# Nanobody substitutions against a streptococcal acetyltransferase

The target is a GNAT family acetyltransferase from Streptococcus.

Target sequence: MAITGIEQADILEIDKQVRLRRYDGQHDFSFEWHQDLELVWLIDGDQERYSLDLLNRMYDYLSKNGECYFIEIFEDNQFIPIGDVTLFADDFAIAIGDKRYWKKGIGTKVLQRMIERAREVGLEEIPVEEIYDWNTGPRKLFEKCGFEAVEKTKKGWSYKMIL

Starting nanobody, numbered sequentially along the chain: QVQLVESGGGLVQAGGSLRLSCAASGSIFFILRAGWYRQAPGKERELVAAISNDGSTNYADSVKGRFTISRDNAKNTVYLQMNSLKPEDTAVYYCNFKVKQSFYRGTNKEDYWGKGTPVTVSS

In silico complex, binder last:
Amino acid sequence: MAITGIEQADILEIDKQVRLRRYDGQHDFSFEWHQDLELVWLIDGDQERYSLDLLNRMYDYLSKNGECYFIEIFEDNQFIPIGDVTLFADDFAIAIGDKRYWKKGIGTKVLQRMIERAREVGLEEIPVEEIYDWNTGPRKLFEKCGFEAVEKTKKGWSYKMIL
Amino acid sequence: QVQLVESGGGLVQAGGSLRLSCAASGSIFFILRAGWYRQAPGKERELVAAISNDGSTNYADSVKGRFTISRDNAKNTVYLQMNSLKPEDTAVYYCNFKVKQSFYRGTNKEDYWGKGTPVTVSS
């Protein structure tokens, strides 16, 4: 979904192994990621497994309100989805659902590419509504990429990056 | 602002039935988990029944087999069917919604409580 009057790209290239592919309405493969309570706790601050109804509503929301992409890895001569990333005018969200690819530097590559995308579409900043106090991995990732804490929230801090 | 409104309470004879409803005013994106709690005079508020977004339910031992929680996601409404009521079920019944107000992966207001609906079961 366009957020600044510039059309969402079909593919955002990163390197030979990682790309971002525009959400196309098909997300059934992500259901298993959202059955993992560790993942759900990190991304939502909650321990409720997703129903199919919740999963469908989530991607409908992401794709209607922002530029929603699947994070894809080139493996076995094809790209496979391992997570998602969405750029909104007023927030930013990233989740790597396939734990095999955690701590492999992929989050950094994705965030850096999305910072570039935010500049391409003319945003002046990338706000992040909240990063939870207990969610240290994302906090360190965002800080490493140039995001700074702005104000205390109920469960953590808001962040932003000036572009 | 979201406000929860309970209805369906009142006075009923032992052995009777009541159906409580809880609906949200205002914008609720998605109810992750809803529950009914009750509080009798001089006692702490206790969980009666809960229902998760996948439809799984949890009941207090004292109401199992007599009470049924259900939800209608299209209406953002949660129900408690109370059958075979006993005088010890007398309490003020409160609904609680744990809500996801957006999918920004951040916190919105997550918990809403109703003002309560009194239920009196006479012998």

All structures and binding outcomes here are computed predictions, and none comes from an assay.

## CDR3 and CDR1 at the target's helices

Trial 1 makes K100W in the starting design, the initial baseline. Binder Lys100, in CDR3, forms a salt bridge with target Asp44. It would seem that K100W leaves predicted affinity lower, so it is dropped. The model cannot place this variant reliably, but losing a positive charge beside an aspartate is a plausible cost.

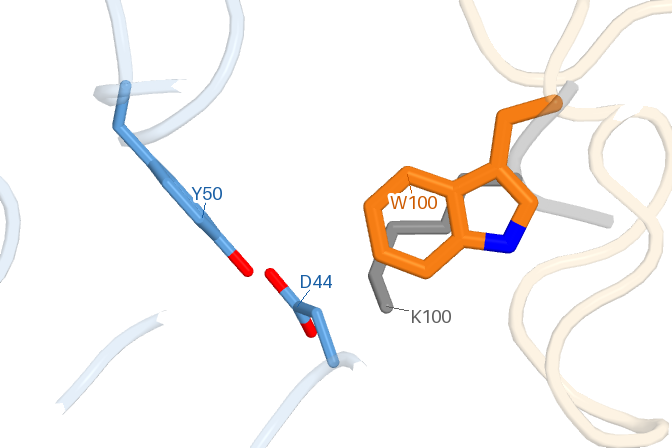
K100W near target Asp44 and Tyr50, with the old side chain gray, the new one orange and target residues blue. In every panel, a dashed line is a polar contact in that particular model; the description keeps to bonds found in a majority of the models.

Trial 2 is F30Y/R105P/T107R/N108R. In CDR1, Phe30 rests against target Leu54 and Arg57. In CDR3, Arg105 contacts target Ile43 and pairs with Asp84, Thr107 hydrogen-bonds to target Glu130, and binder Asn108 has no steady partner. If these substitutions are made, predicted binding is poorer, and the baseline stays. No dependable pose emerges. Proline cannot keep the salt bridge and constrains the backbone, though its effect is not isolated.

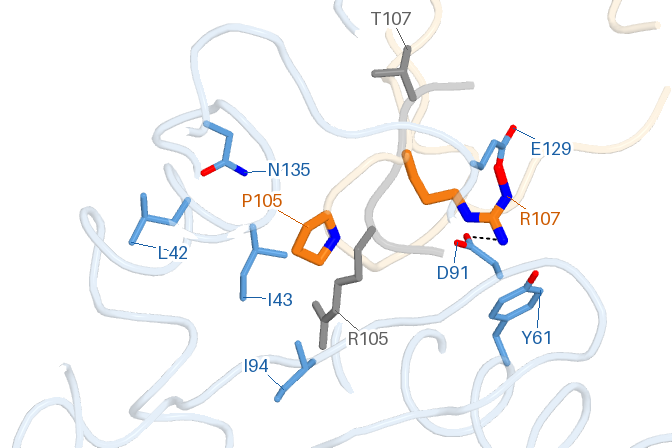
R105P and T107R with target Ile43, Asp91 and Glu129.

Trial 3 makes F30I alone, replacing the ring that lies on target Leu54 and Arg57. Here the call is that predicted binding is sharply down, and Phe30 stays. The new contacts are unresolved. A shorter, branched side chain may cover this helix face less well than a flat ring.

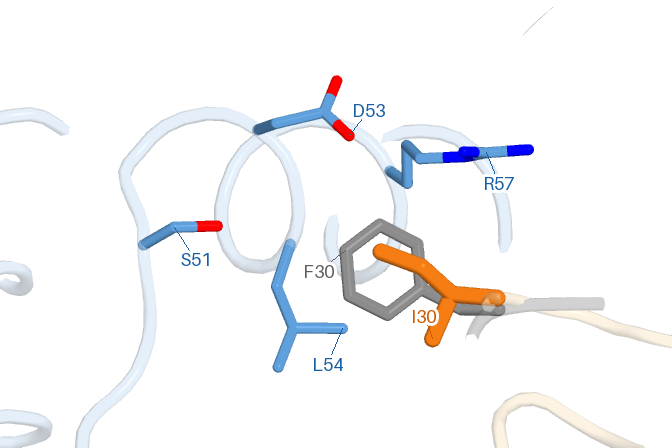
F30I with target Ser51, Asp53, Leu54 and Arg57.

## Around target Glu48 and Ser51

Trial 4 is N53L in CDR2. Binder Asn53 hydrogen-bonds to the backbone of target Arg49 and Ser51, and to the Ser51 side chain. Modelled binding after N53L is much weaker, so it is discarded. No clear pose results, but leucine's side chain cannot donate or accept hydrogen bonds, which probably explains the loss.

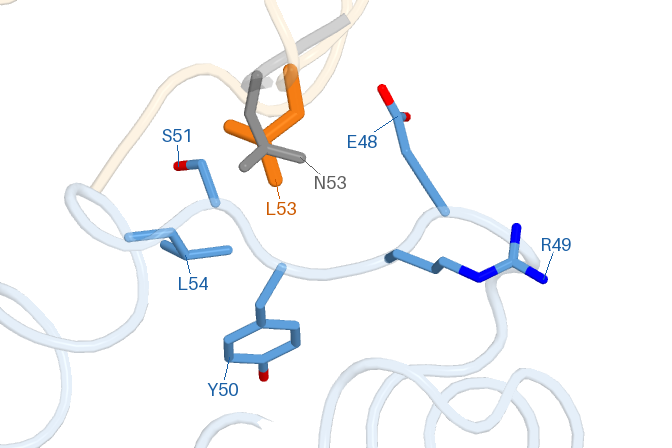
N53L with target Arg49, Tyr50 and Ser51.

Trial 5 makes L32H in CDR1, where Leu32 only grazes target Asp46, Glu48 and Leu54. The substitution is predicted to compromise affinity and is not kept. The histidine's placement is uncertain, and the leucine's faint contacts do little to explain the result.

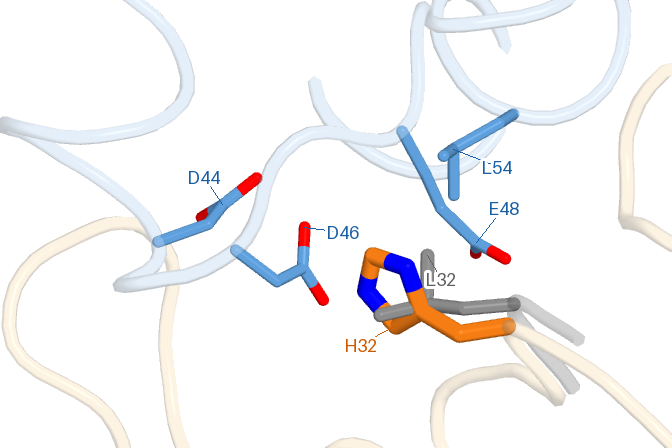
L32H with target Asp46, Glu48 and Leu54.

Trial 6 combines F29L/F30V/D54M/F103G. Binder Phe29 lies against target Tyr61, and binder Phe30 against target Leu54 and Arg57. Binder Asp54 brushes target Ser51, while CDR3 Phe103 covers target Leu54, Met58 and Tyr61. It would seem that the set leaves predicted affinity about where it was, and the baseline is unchanged.

Binder Val30 and Gly103 make only faint contact, but Leu29 meets target Arg57 and Tyr61, with a backbone hydrogen bond to Arg57, and binder Met54 rests on target Ser51. Binder Ser102, Arg105 and Thr107 gain packing on target Tyr61, Ala95 and Glu130, respectively, while some contacts with target Glu48 and Ser51 disappear. The gains may offset the missing rings, which are dispensable in this combination.

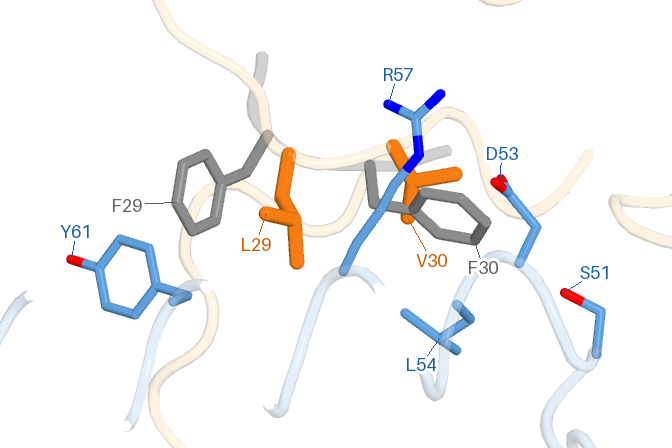
F29L and F30V with target Leu54, Arg57 and Tyr61.

Trial 7 is F29K/F30Y/R33L/G106W. Besides the CDR1 rings on target Tyr61, Leu54 and Arg57, it replaces Arg33, which forms a salt bridge with target Glu48, and Gly106, which skims target Glu130 and Tyr132. With these substitutions, binding is expected to be poorer, and none is retained. The pose is unsettled. The lost charge pair or the added bulk in CDR3 could each contribute.

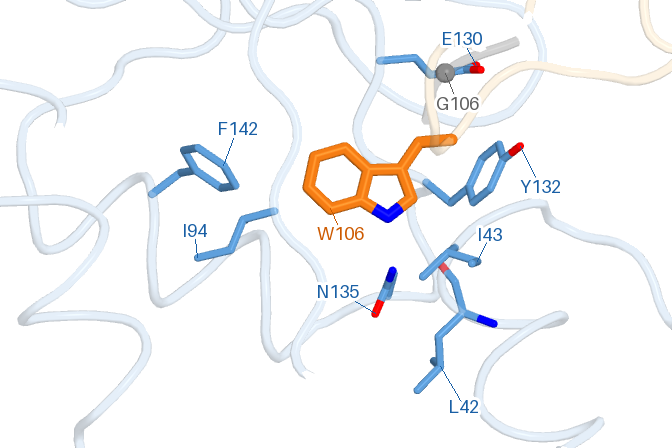
G106W with target Ile43, Glu130 and Tyr132.

Trial 8 makes L32N, again at the binder leucine lightly touching target Asp46, Glu48 and Leu54. The computed call is that binding is down, so Leu32 remains. There is no reliable structure to inspect. Since histidine and asparagine both lose ground, a nonpolar residue here may help support the loop.

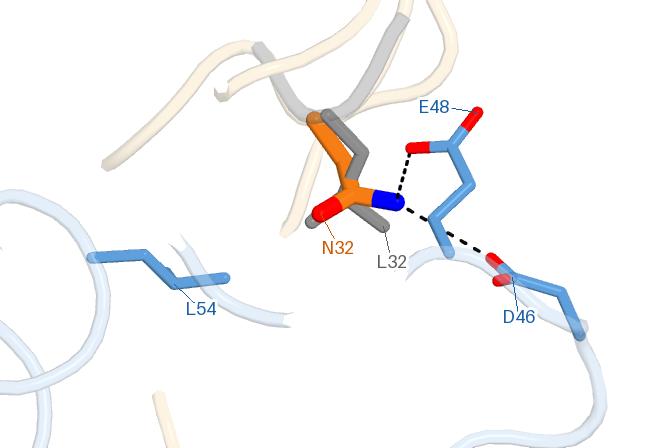
L32N with target Asp46, Glu48 and Leu54.

## The CDR3 tip and its neighbouring loops

Trial 9 is F30D/K98H/S102N/Y104N. Binder Phe30 contacts target Leu54 and Arg57. In CDR3, Lys98 pairs with target Asp46, Ser102 has no lasting contact, and Tyr104 lies against target Phe88 and Asp91. Predicted binding after these substitutions is much weaker, and the baseline holds. The model finds no convincing pose. Removing aromatic packing along with a salt bridge is a likely cause, though the shares cannot be separated.

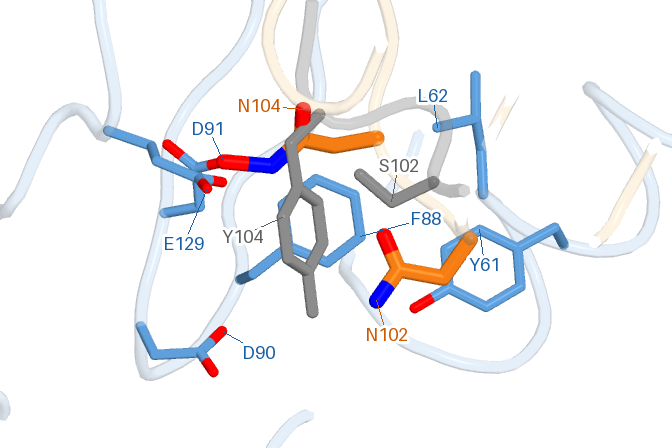
Y104N and S102N with target Tyr61, Phe88 and Asp91.

Trial 10 makes F30Q/R33H/F103I/Y104D. It changes the binder phenylalanines on the target helix around Leu54, the arginine paired with target Glu48, and the tyrosine on target Phe88 and Asp91. The set severely compromises computed affinity and is dropped. Its contacts cannot be assigned. An aspartate near target Asp91 may be repelled, but this is only one of several possible costs.

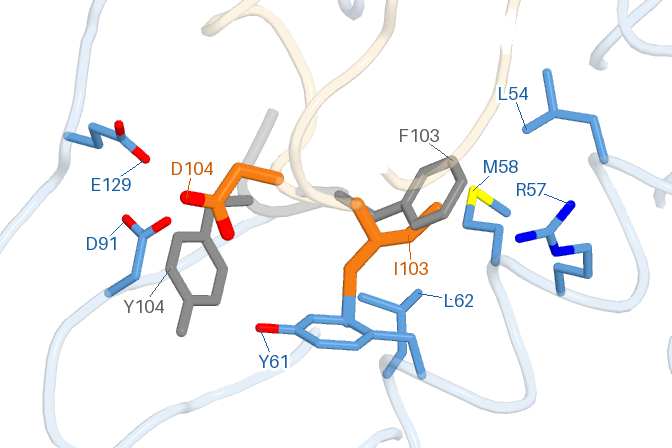
Y104D and F103I with target Leu54, Tyr61, Asp91 and Glu129.

Trial 11 is F30T/N53F/F103N/T107S. Binder Phe30 and Phe103 share target Leu54, binder Asn53 hydrogen-bonds to target Arg49 and Ser51, and binder Thr107 to target Glu130. It would seem that predicted affinity ends up far lower, so the baseline stays. No trustworthy pose is found. Losing Asn53 might be enough, judging by N53L, but the other substitutions may add to it.

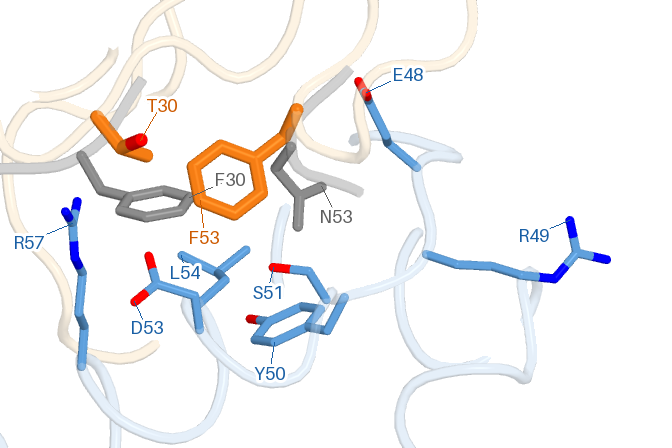
N53F and F30T with target Arg49, Ser51, Leu54 and Arg57.

Trial 12 combines D54E/F103L/Y104W/N108S. Binder Asp54 lightly touches target Ser51, and binder Asn108 has no stable partner. The rings of Phe103 and Tyr104 sit on the target's Leu54/Met58/Tyr61 and Phe88/Asp91 patches, respectively. If this set is made, modelled binding is poorer, and it is not adopted. With the pose uncertain, contacts do not explain why these fairly conservative changes lose.

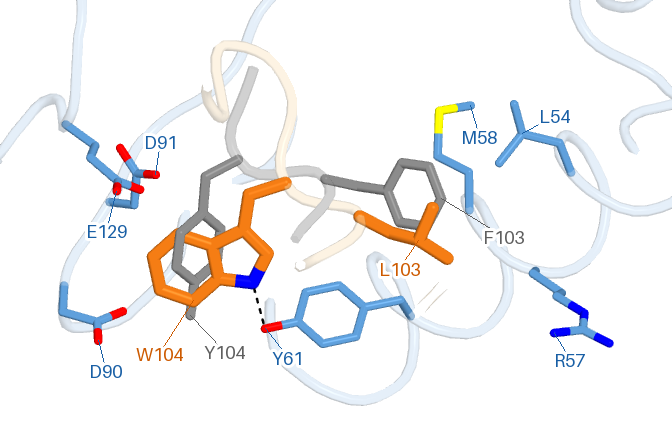
Y104W and F103L with target Met58, Tyr61 and Asp91.

Trial 13 makes Y104K alone, replacing the ring against target Phe88 and Asp91. Here the call is that predicted binding is up by a wide margin, and this design becomes the baseline.

Binder Lys104 lies along target Tyr61 and Phe88 and forms salt bridges with target Asp91 and Glu129. Lysine probably suits the site because its hydrocarbon stem can lie against rings while its charged tip reaches the acids. The asparagine, aspartate and tryptophan tried here all lack that positive charge.

The interface also shifts. Binder Leu32 and Asp54 settle against target Glu48 and Ser51, respectively, and binder Lys109 pairs with target Asp46. Binder Lys100 loses its bridge to target Asp44, framework Asn73 its hydrogen bond to target Asp53, and binder Asn53 the bond from its own backbone to target Ser51.

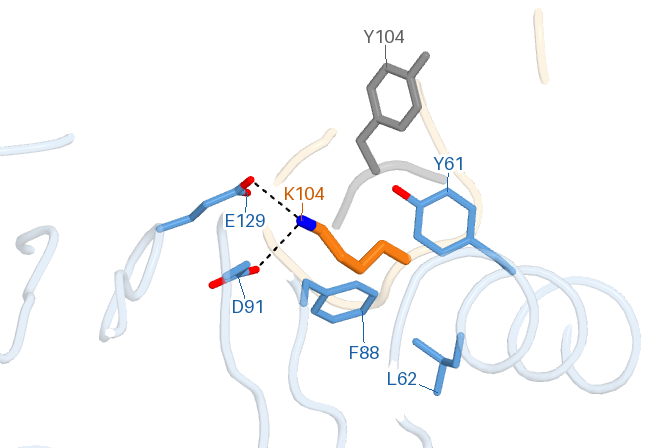
Y104K, with the old binder laid onto the new pose, beside target Tyr61, Phe88, Asp91 and Glu129.

## Near target Glu129 and the Leu54 helix

Trial 14 adds T107R. In this baseline, binder Thr107 has no steady target contact. Predicted binding after T107R is much weaker, so the Y104K baseline stands. Binder Arg107 gains a salt bridge with target Glu129 and binder Lys104 one with target Asp90, while binder Asp54 loses its packing on target Ser51. Arg107 may compete with Lys104 for Glu129, but the contacts do not clearly explain so large a drop.

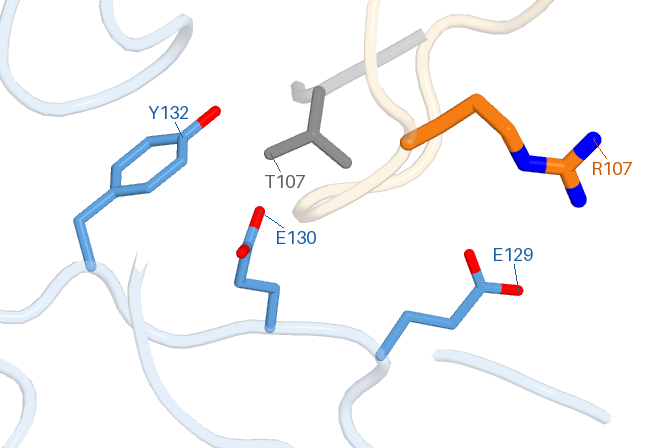
T107R with target Glu129, Glu130 and Tyr132.

Trial 15 is F29L/F30Y/Q101E/T107R. Of these binder residues, only Phe30 has a steady contact in the baseline, with target Leu54. The set boosts predicted affinity and is carried forward as the new baseline.

Binder Tyr30 lies against target Leu54 and Arg57 and hydrogen-bonds to target Ser51. Binder Leu29 and Glu101 have no lasting contacts, and Arg107 only grazes target Glu129, which may be why it is tolerated here. A ring with an added hydroxyl is the most visible explanation for the gain. However, F30Y is never tested alone, and it also appears in the losing sets of trials 2 and 7.

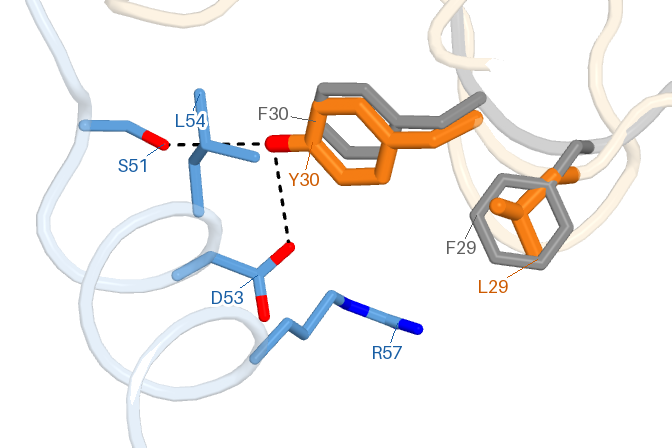
F30Y and F29L with target Ser51, Leu54 and Arg57.

Trial 16 makes Y30Q, replacing the binder tyrosine that meets target Ser51, Leu54 and Arg57. It would seem that Y30Q leaves computed affinity far lower, and Tyr30 is kept. Gln30 retains only the contact with target Leu54. In CDR2, Ser52 loses its hydrogen bond to target Glu48, and Asn53 loses those to target Ser51. New contacts from binder Leu29 to target Arg57, and from binder Lys104 to target Asp90 and Asp91, apparently do not compensate. The tyrosine may therefore help seat CDR2 as well as cover the helix.

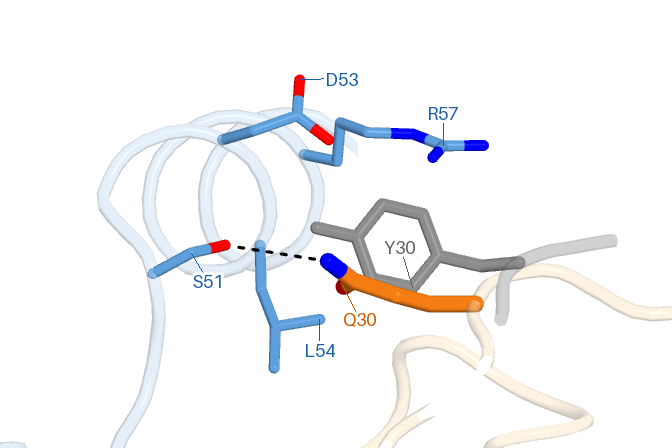
Y30Q with target Ser51, Asp53, Leu54 and Arg57.

## The whole interface

The best design overall is that of trial 15, carrying F29L/F30Y/Q101E/Y104K/T107R. It is predicted to bind far better than the start, with a well-defined modelled interface.

Final sequence: QVQLVESGGGLVQAGGSLRLSCAASGSILYILRAGWYRQAPGKERELVAAISNDGSTNYADSVKGRFTISRDNAKNTVYLQMNSLKPEDTAVYYCNFKVKESFKRGRNKEDYWGKGTPVTVSS

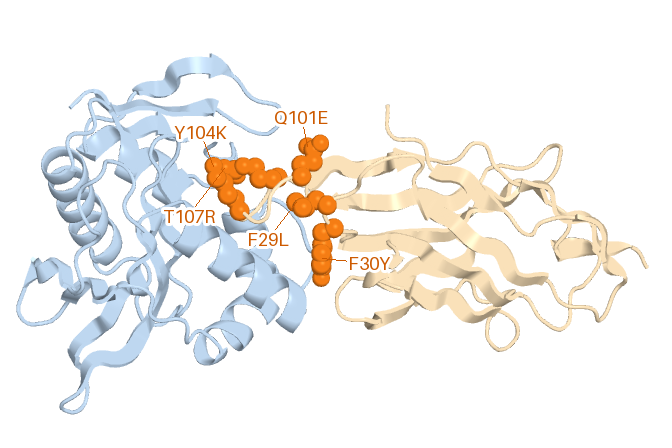
The final complex, with the target pale blue, the binder pale orange and side chains that differ from the start as orange spheres.

The predictions favor positive side chains placed at particular target acids. The clearest case is binder Lys104, reaching past target Phe88 to Asp91 and Glu129. Binder Arg33, Lys98 and Arg105 pair with target Glu48, Asp46 and Asp84, respectively, though none is tested alone. On the target helix bearing Leu54, Arg57 and Tyr61, the favored design places binder Tyr30 and Phe103, although smaller residues are tolerated in one rearranged interface. In CDR2, it uses the small polar Ser52 and Asn53 to hydrogen-bond along target Glu48 to Ser51.

The predictions argue against hydrophobic replacements for binder Asn53, polar ones for Leu32, tryptophan at 100, and removing the ring at 30 on its own. Extra positive charge also needs care: arginine added alone at binder position 107 makes a new salt bridge, yet sharply lowers predicted affinity.